# Reworking a minibinder for a Halioglobus leucine-rich repeat protein

The target, a leucine-rich repeat domain-containing protein from Halioglobus: MIQRILTVTALLLLAGCGSYDLSVNDRVVYTPRPLFSEYTIADPALASCVQNEIERLNITHASQLRDLNCSDSNVADLSGIEVFTGLSRLILRDNSIASVAPLGKLSLVIELDLRSNQIVDPRPLYDLPALQSLDLRGNGSLTCPGGGALLQLDTLTLPGHCPQR

The starting design, an 81-residue helical minibinder: MSEAVRRYIEAFDRFVERFNGGGATAEEAEEAAIELFNGDFQEIIEEFADEMTEEERRELSAARRAMYREYREMKRELERR

Co-folded model of the target and the binder:
């Protein structure tokens, strides 16, 4: 469908997140981007990082987001991330995250990088069924997992104050 | 099924047998699980490291995760007693 000047004006009048993109080529497959508002993220830094990835990848449903890198992004609160149930690789190093409880339902996460955060309680991560790689270095106040925790992982890296595994 | 997975199964079966009779505490099961996962399983990985294909390595990793789930369920049951 060809976007005429009137169509662009109509988008501006809607004032929402809706948009209609059209290539000028006659063989264009028109694929409107739906309003992706099925999530609420309280932390503005996390919200911005997630929104950028959703837009970059043209994701139309939360379950389609598989890889997310929000490193060094000033993230402190992970609330709202739990709706992205398709996440398999999550890179969150160099932030100010204290609670990992929102990650406890991400049953498809395979690789989790939480280096250099402020995590104290790692227990929400213990029974993640697909988890294979976890890096917790640089969490200086981490309560060290007991020796019976996280035995299933291929790779576990803990801060230096924890027993080496 | 690879030889490494068979060795994992044998080691895990012996571990489960130790706790089938009752009377064991969750702490004792945890200590035994640490010996199994970080000891016996690690020895098996090292023994077969040079001969496993990538598919066999994935199978071994999946077996380890399944056995951990069984151990965690057993530990929760022991904690309820």
């Amino acid at each position: 469908m060809i976007q005429r000047i009137l169509t662009v004006t109509a988008l501006l009048l809607l004032a929402g997140c809706g948009s209609y993109d059209l290539s000028v080529n006659d063989r264009v497959v028109y694929t409107p981007r739906p309003l992706f508002s099925e999530y609420t993220i309280a932390d503005p830094a996390l919200a911005s990082c997630v929104q950028n990835e959703i837009e970059r990848l043209n994701i139309t449903h939360a379950s389609q987001l598989r890889d997310l890198n929000c490193s060094d992004s000033n993230v402190a609160d992970l609330s709202g991330i739990e709706v992205f149930t398709g996440l398999s690789r999550l890179i969150l190093r160099d932030n100010s995250i204290a609670s990992v409880a929102p990650l406890g339902k991400l049953s498809l996460v395979i690789e989790l990088d939480l280096r250099s955060n402020q995590i104290v309680d790692p227990r929400p991560l213990y029974d993640l069924p697909a988890l294979q790689s976890l890096d917790l270095r640089g969490n200086g106040s981490l309560t060290c997992p007991g020796g019976g925790a996280l035995l299933q992982l291929d790779t576990l890296t803990l801060p230096g104050h924890c027993p080496q595994r | 099924m690879s030889e490494a997975v068979r060795r994992y199964i044998e080691a895990f079966d012996r571990f489960v047998e130790r706790f089938n009779g009752g009377g064991a505490t969750a702490e004792e099961a945890e200590e035994a699980a640490i010996e199994l996962f970080n000891g016996d399983f690690q020895e098996i990985i090292e023994e077969f490291a040079d001969e496993m294909t990538e598919e066999e390595r994935r199978e071994l990793s999946a077996a380890r995760r399944a056995m951990y789930r069984e151990y965690r369920e057993m530990k929760r049951e022991l904690e309820r007693r």

The site consisted mostly of target loops, around D127 and from G147 to D154. The binder's helix 2 lay against target G147, G148 and L151, while helix 3 met D127, L150 to Q152, and D154. All structures and binding changes here were predicted by computer, not observed in an experiment.

## Design 1: Y68E

Binder Y68, on helix 3, hydrogen-bonded to the target's L150 backbone and packed against L151 and Q152. With Y68E introduced, the predicted verdict for binding was impairment. The variant had no reliable pose, perhaps because a charged glutamate could not cover the surface that the ring had.

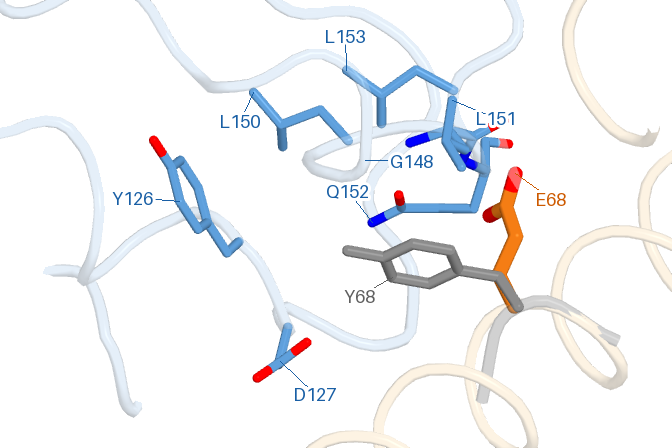
Y68E laid onto the earlier pose near target L150, L151 and Q152, with the old side chain gray, the new one orange and target residues blue. Each close-up shows one of several predicted models, with close polar atoms joined by dashes; the text follows the consensus of the predictions, so the two can differ.

## Design 2: R65Y+Y68S+R69Y

On helix 3, R65 rested on target Q152, Y68 held L150 to Q152, and R69 grazed P129. Binding of this variant was expected to decrease relative to the running best. No convincing placement emerged, and the loss could not be assigned to any one replacement.

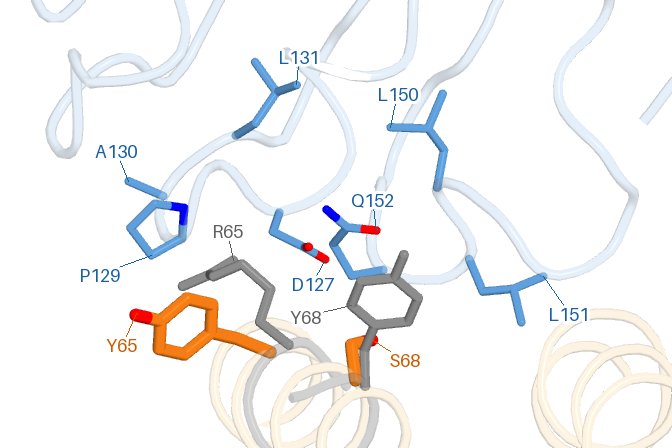
R65Y and Y68S laid onto the earlier pose, near target P129, L151 and Q152.

## Design 3: Y68L

Leucine replaced the tyrosine lying against target L150 to Q152. The model's guess was that Y68L weakened binding. The pose was again uncertain, suggesting that hydrophobicity alone could not stand in for tyrosine's long, flat ring and hydroxyl.

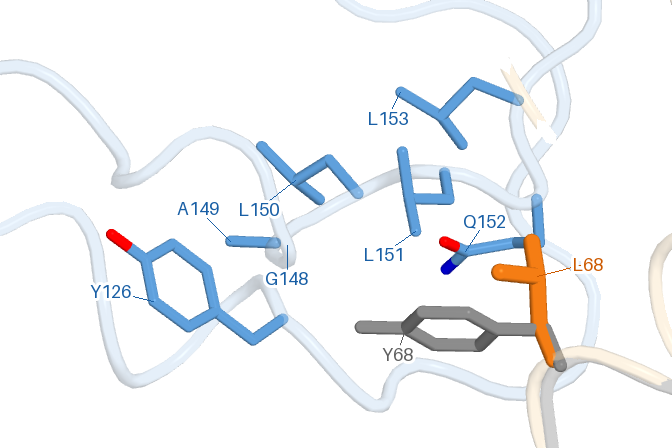
Y68L laid onto the earlier pose, beside target L150, L151 and Q152.

## Design 4: R69E

Binder R69 only brushed target P129. With R69E, the binder was predicted to bind about as tightly, and the starting design remained the running best. The glutamate found no lasting contact. The pose shifted, with binder S61 meeting target Q132 and Y68 losing its hydrogen bond to L150. The arginine's charge apparently contributed little.

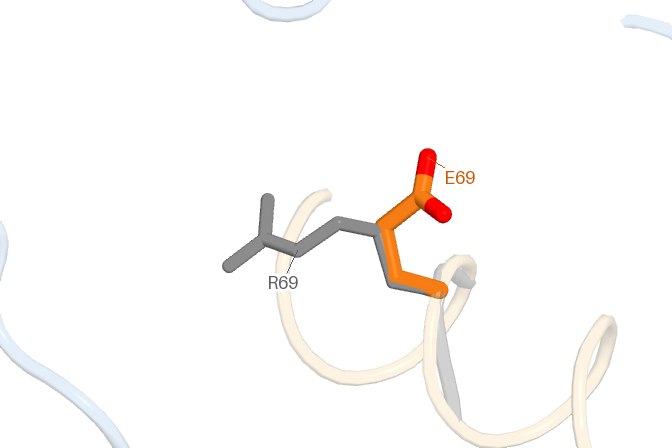
R69E, with the old binder laid onto the new pose and no target residue close enough to draw.

## Design 5: R69F

The same arginine, at the fringe of target P129, became phenylalanine. Benchmarked against the running best, R69F ranked far higher for predicted binding and was carried forward. The ring packed against target D127 and P129. Proline offers a nonpolar surface that suits aromatic rings, so the replacement probably turned an idle position into a useful contact.

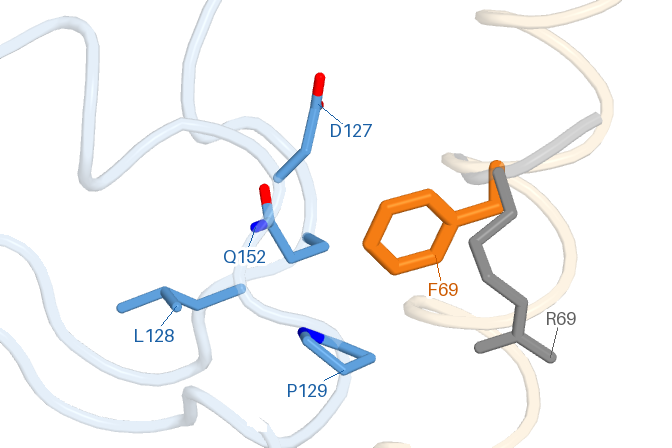
R69F beside target D127, L128, P129 and Q152.

## Design 6: Y68S

In the new running best, Y68 packed against target L151 and Q152. Swapping in Y68S gave a far weaker predicted binder, without a dependable pose. Serine kept a hydroxyl but presumably lacked the reach and bulk to fill the space, even with F69 next door.

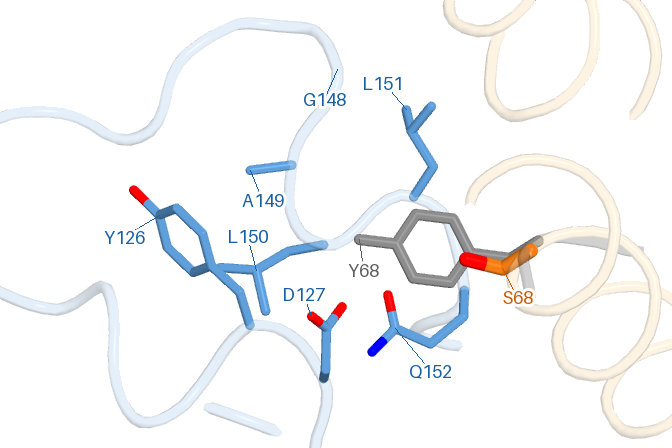
Y68S laid onto the earlier pose, near target L150, L151 and Q152.

## Design 7: Y68R+F69E+R72Y

Binder Y68 lay on target L151 and Q152, F69 covered D127 and P129, and R72 formed a salt bridge with D127. With all three replaced, the computed verdict was severe impairment. The model could not settle on a pose. Losing both rings and the charge pair was a plausible cause, though their shares could not be separated.

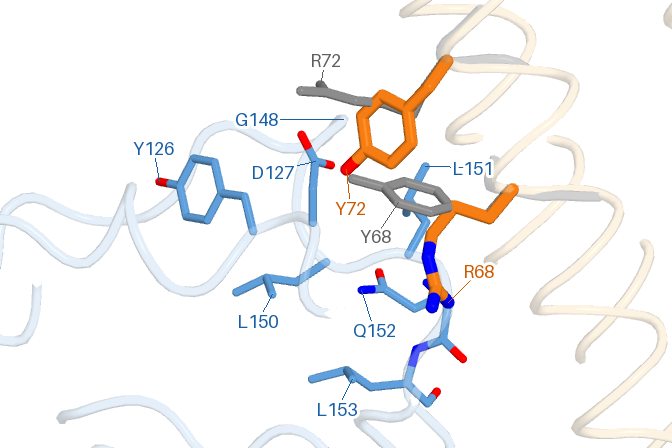
Y68R and R72Y laid onto the earlier pose, near target D127, L151 and Q152.

## Design 8: R64K

R64, on helix 3, hydrogen-bonded to the target's L151 backbone and leaned on Q152. With R64K, binding was expected to increase, and this became the running best. Lysine still packed against Q152 but bonded to the L153 backbone instead. Its compact amine may have fitted this loop's carbonyls better than arginine's broad tip.

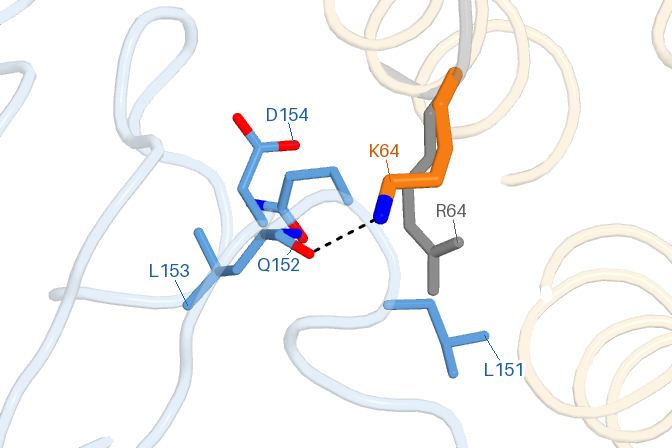
R64K beside target L151, Q152, L153 and D154.

## Design 9: E30N

E30, on helix 2, rested against target G148. The prediction was that E30N weakened binding greatly. Asparagine only skimmed G147 and G148, and binder I34 lost its contact with G148. Binder Y68 gained a hydrogen bond to the target's Y126 backbone and Y71 met G148, evidently without compensating. Glutamate's length or charge probably helped seat helix 2.

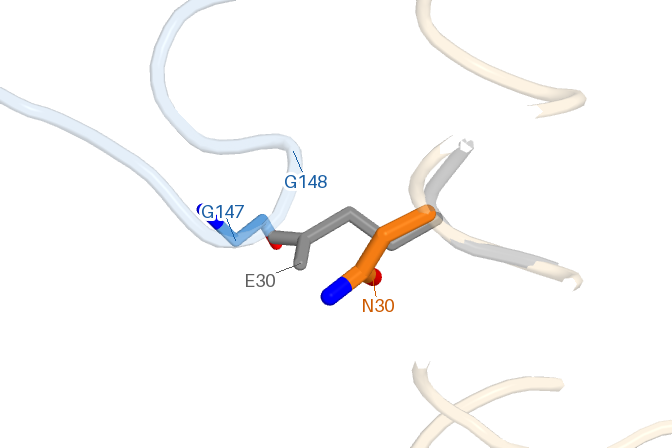
E30N near target G147 and G148, with the old binder laid onto the new pose.

## Design 10: F37Y+K64I+R72E

Binder F37 packed against target L151, K64 engaged Q152 and the L153 backbone, and R72 paired with D127. With these replacements, the binder appeared in the model to bind far less tightly. No trustworthy pose was found. Isoleucine's side chain cannot donate a hydrogen bond, and glutamate could repel D127, but neither effect was isolated.

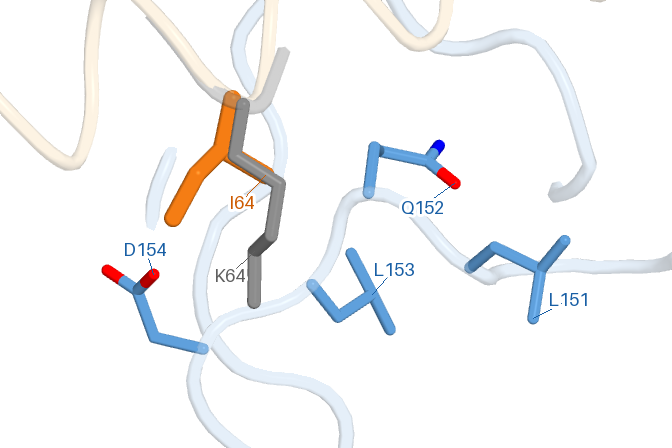
K64I laid onto the earlier pose, near target L151 to D154.

## Design 11: I34E+N38Q+F69M

On helix 2, I34 lay against target G147 and G148, and N38 barely reached L151. On helix 3, F69 covered D127 and P129. This variant ranked higher for predicted binding and became the running best.

E34 hydrogen-bonded to the G147 backbone, the longer Q38 packed against L151, and M69 kept the contacts with D127 and P129. Elsewhere, binder R65 reached target A130, while Y68 and Y71 bonded to the backbones of Y126 and G148, respectively. Glycine leaves its backbone accessible, which may suit polar partners, but no replacement could be credited alone.

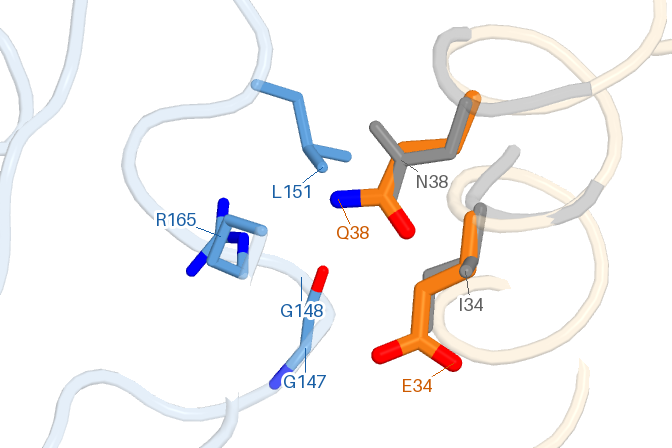
I34E and N38Q beside target G147, G148, L151 and R165.

## Design 12: S61H+Y68L+M69N

Binder S61 hydrogen-bonded to target D154, and M69 covered D127 and P129. Y68 bonded to the Y126 and L150 backbones while packing along L150 to Q152. Swapping in all three replacements left a far weaker predicted binder, with no credible pose. Y68L had already fared poorly alone and may have been largely responsible.

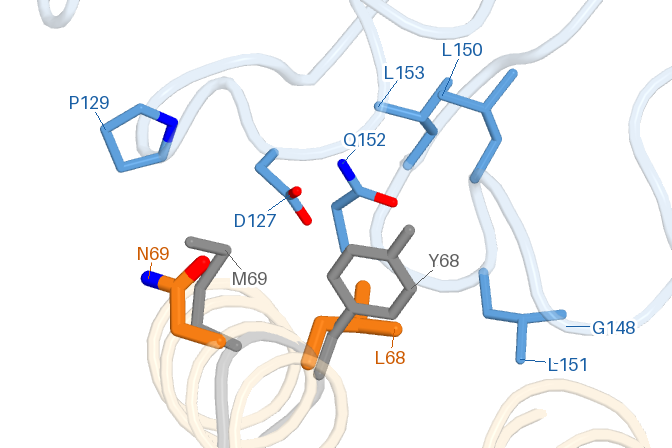
Y68L and M69N laid onto the earlier pose, near target D127, P129 and L150 to Q152.

## Design 13: M74L

M74, on helix 3, had no persistent contact with the target. For M74L, the predicted verdict was essentially no change, and the running best stood. Leucine made no lasting contact either, as might be expected of a conservative replacement outside the interface.

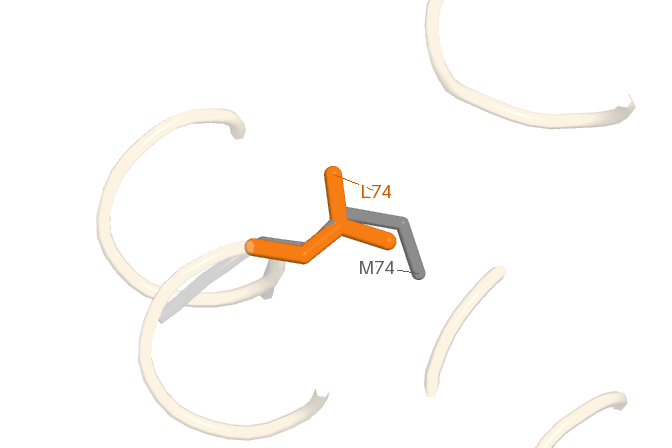
M74L, with no target residue close enough to draw.

## Design 14: E30N+R65V+R76E

Binder E30 hydrogen-bonded to the target's G148 backbone, R65 lay across A130, Q132 and Q152, and R76 formed a salt bridge with D127. Binding of this variant was expected to fall far below the running best.

N30 bonded to the G147 backbone instead, V65 packed against P129 and Q152, and E76 lost touch with the target. Binder K64 gained a salt bridge to D154 and K75 a bond to G147, but E34, S61 and Y71 lost their hydrogen bonds. Both E30N and the broken D127 pairing were plausible contributors.

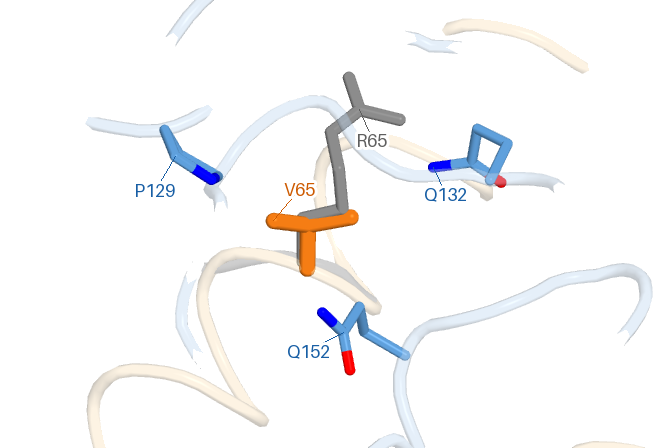
R65V near target P129, Q132 and Q152, with the old binder laid onto the new pose.

## Design 15: Y8F

Y8, on helix 1, made no sustained contact with the target. The model's guess was that Y8F left binding about unchanged, so it was not kept. Phenylalanine also stayed off the interface, where losing a hydroxyl probably mattered little.

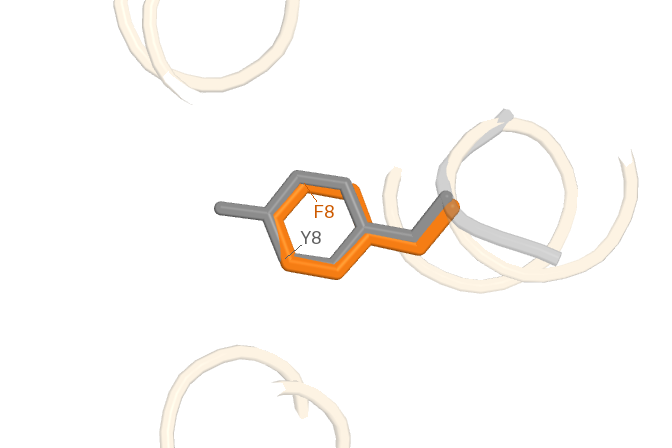
Y8F, with no target residue near enough to show.

## What this target wants

Design 11 was the overall best, carrying I34E+N38Q+R64K+R69M relative to the start. It ranked far above the starting design for predicted binding, with a confidently modelled interface.

Its sequence: MSEAVRRYIEAFDRFVERFNGGGATAEEAEEAAEELFQGDFQEIIEEFADEMTEEERRELSAAKRAMYMEYREMKRELERR

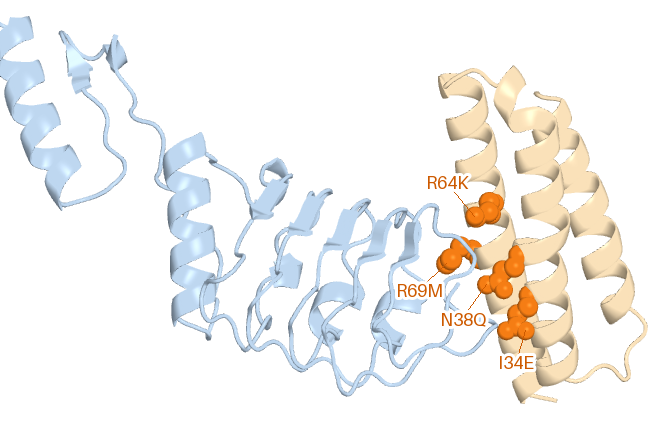
The final complex, with the target pale blue, the binder pale orange and side chains that differ from the start as orange spheres.

On helix 3, the predictions favored tyrosine at 68, packing along target L150 to Q152 and bonding to the backbone. Position 69 suited a sizeable nonpolar side chain over P129: phenylalanine helped alone, and methionine served in combination. Lysine beat arginine at 64. The best design also kept arginines at 72 and 76 facing D127, S61 bonded to D154, R65 across Q152 and Y71 at G148, though none was tested alone.

On helix 2, the predictions favored glutamate at 30, with E34 beside it at the target's G147 and G148 backbone, and F37 and Q38 against L151. They argued against replacing Y68 or changing E30 to asparagine and, less directly, against acids at 72 or 76. Conservative replacements outside the interface, at 8 and 74, offered no predicted gain.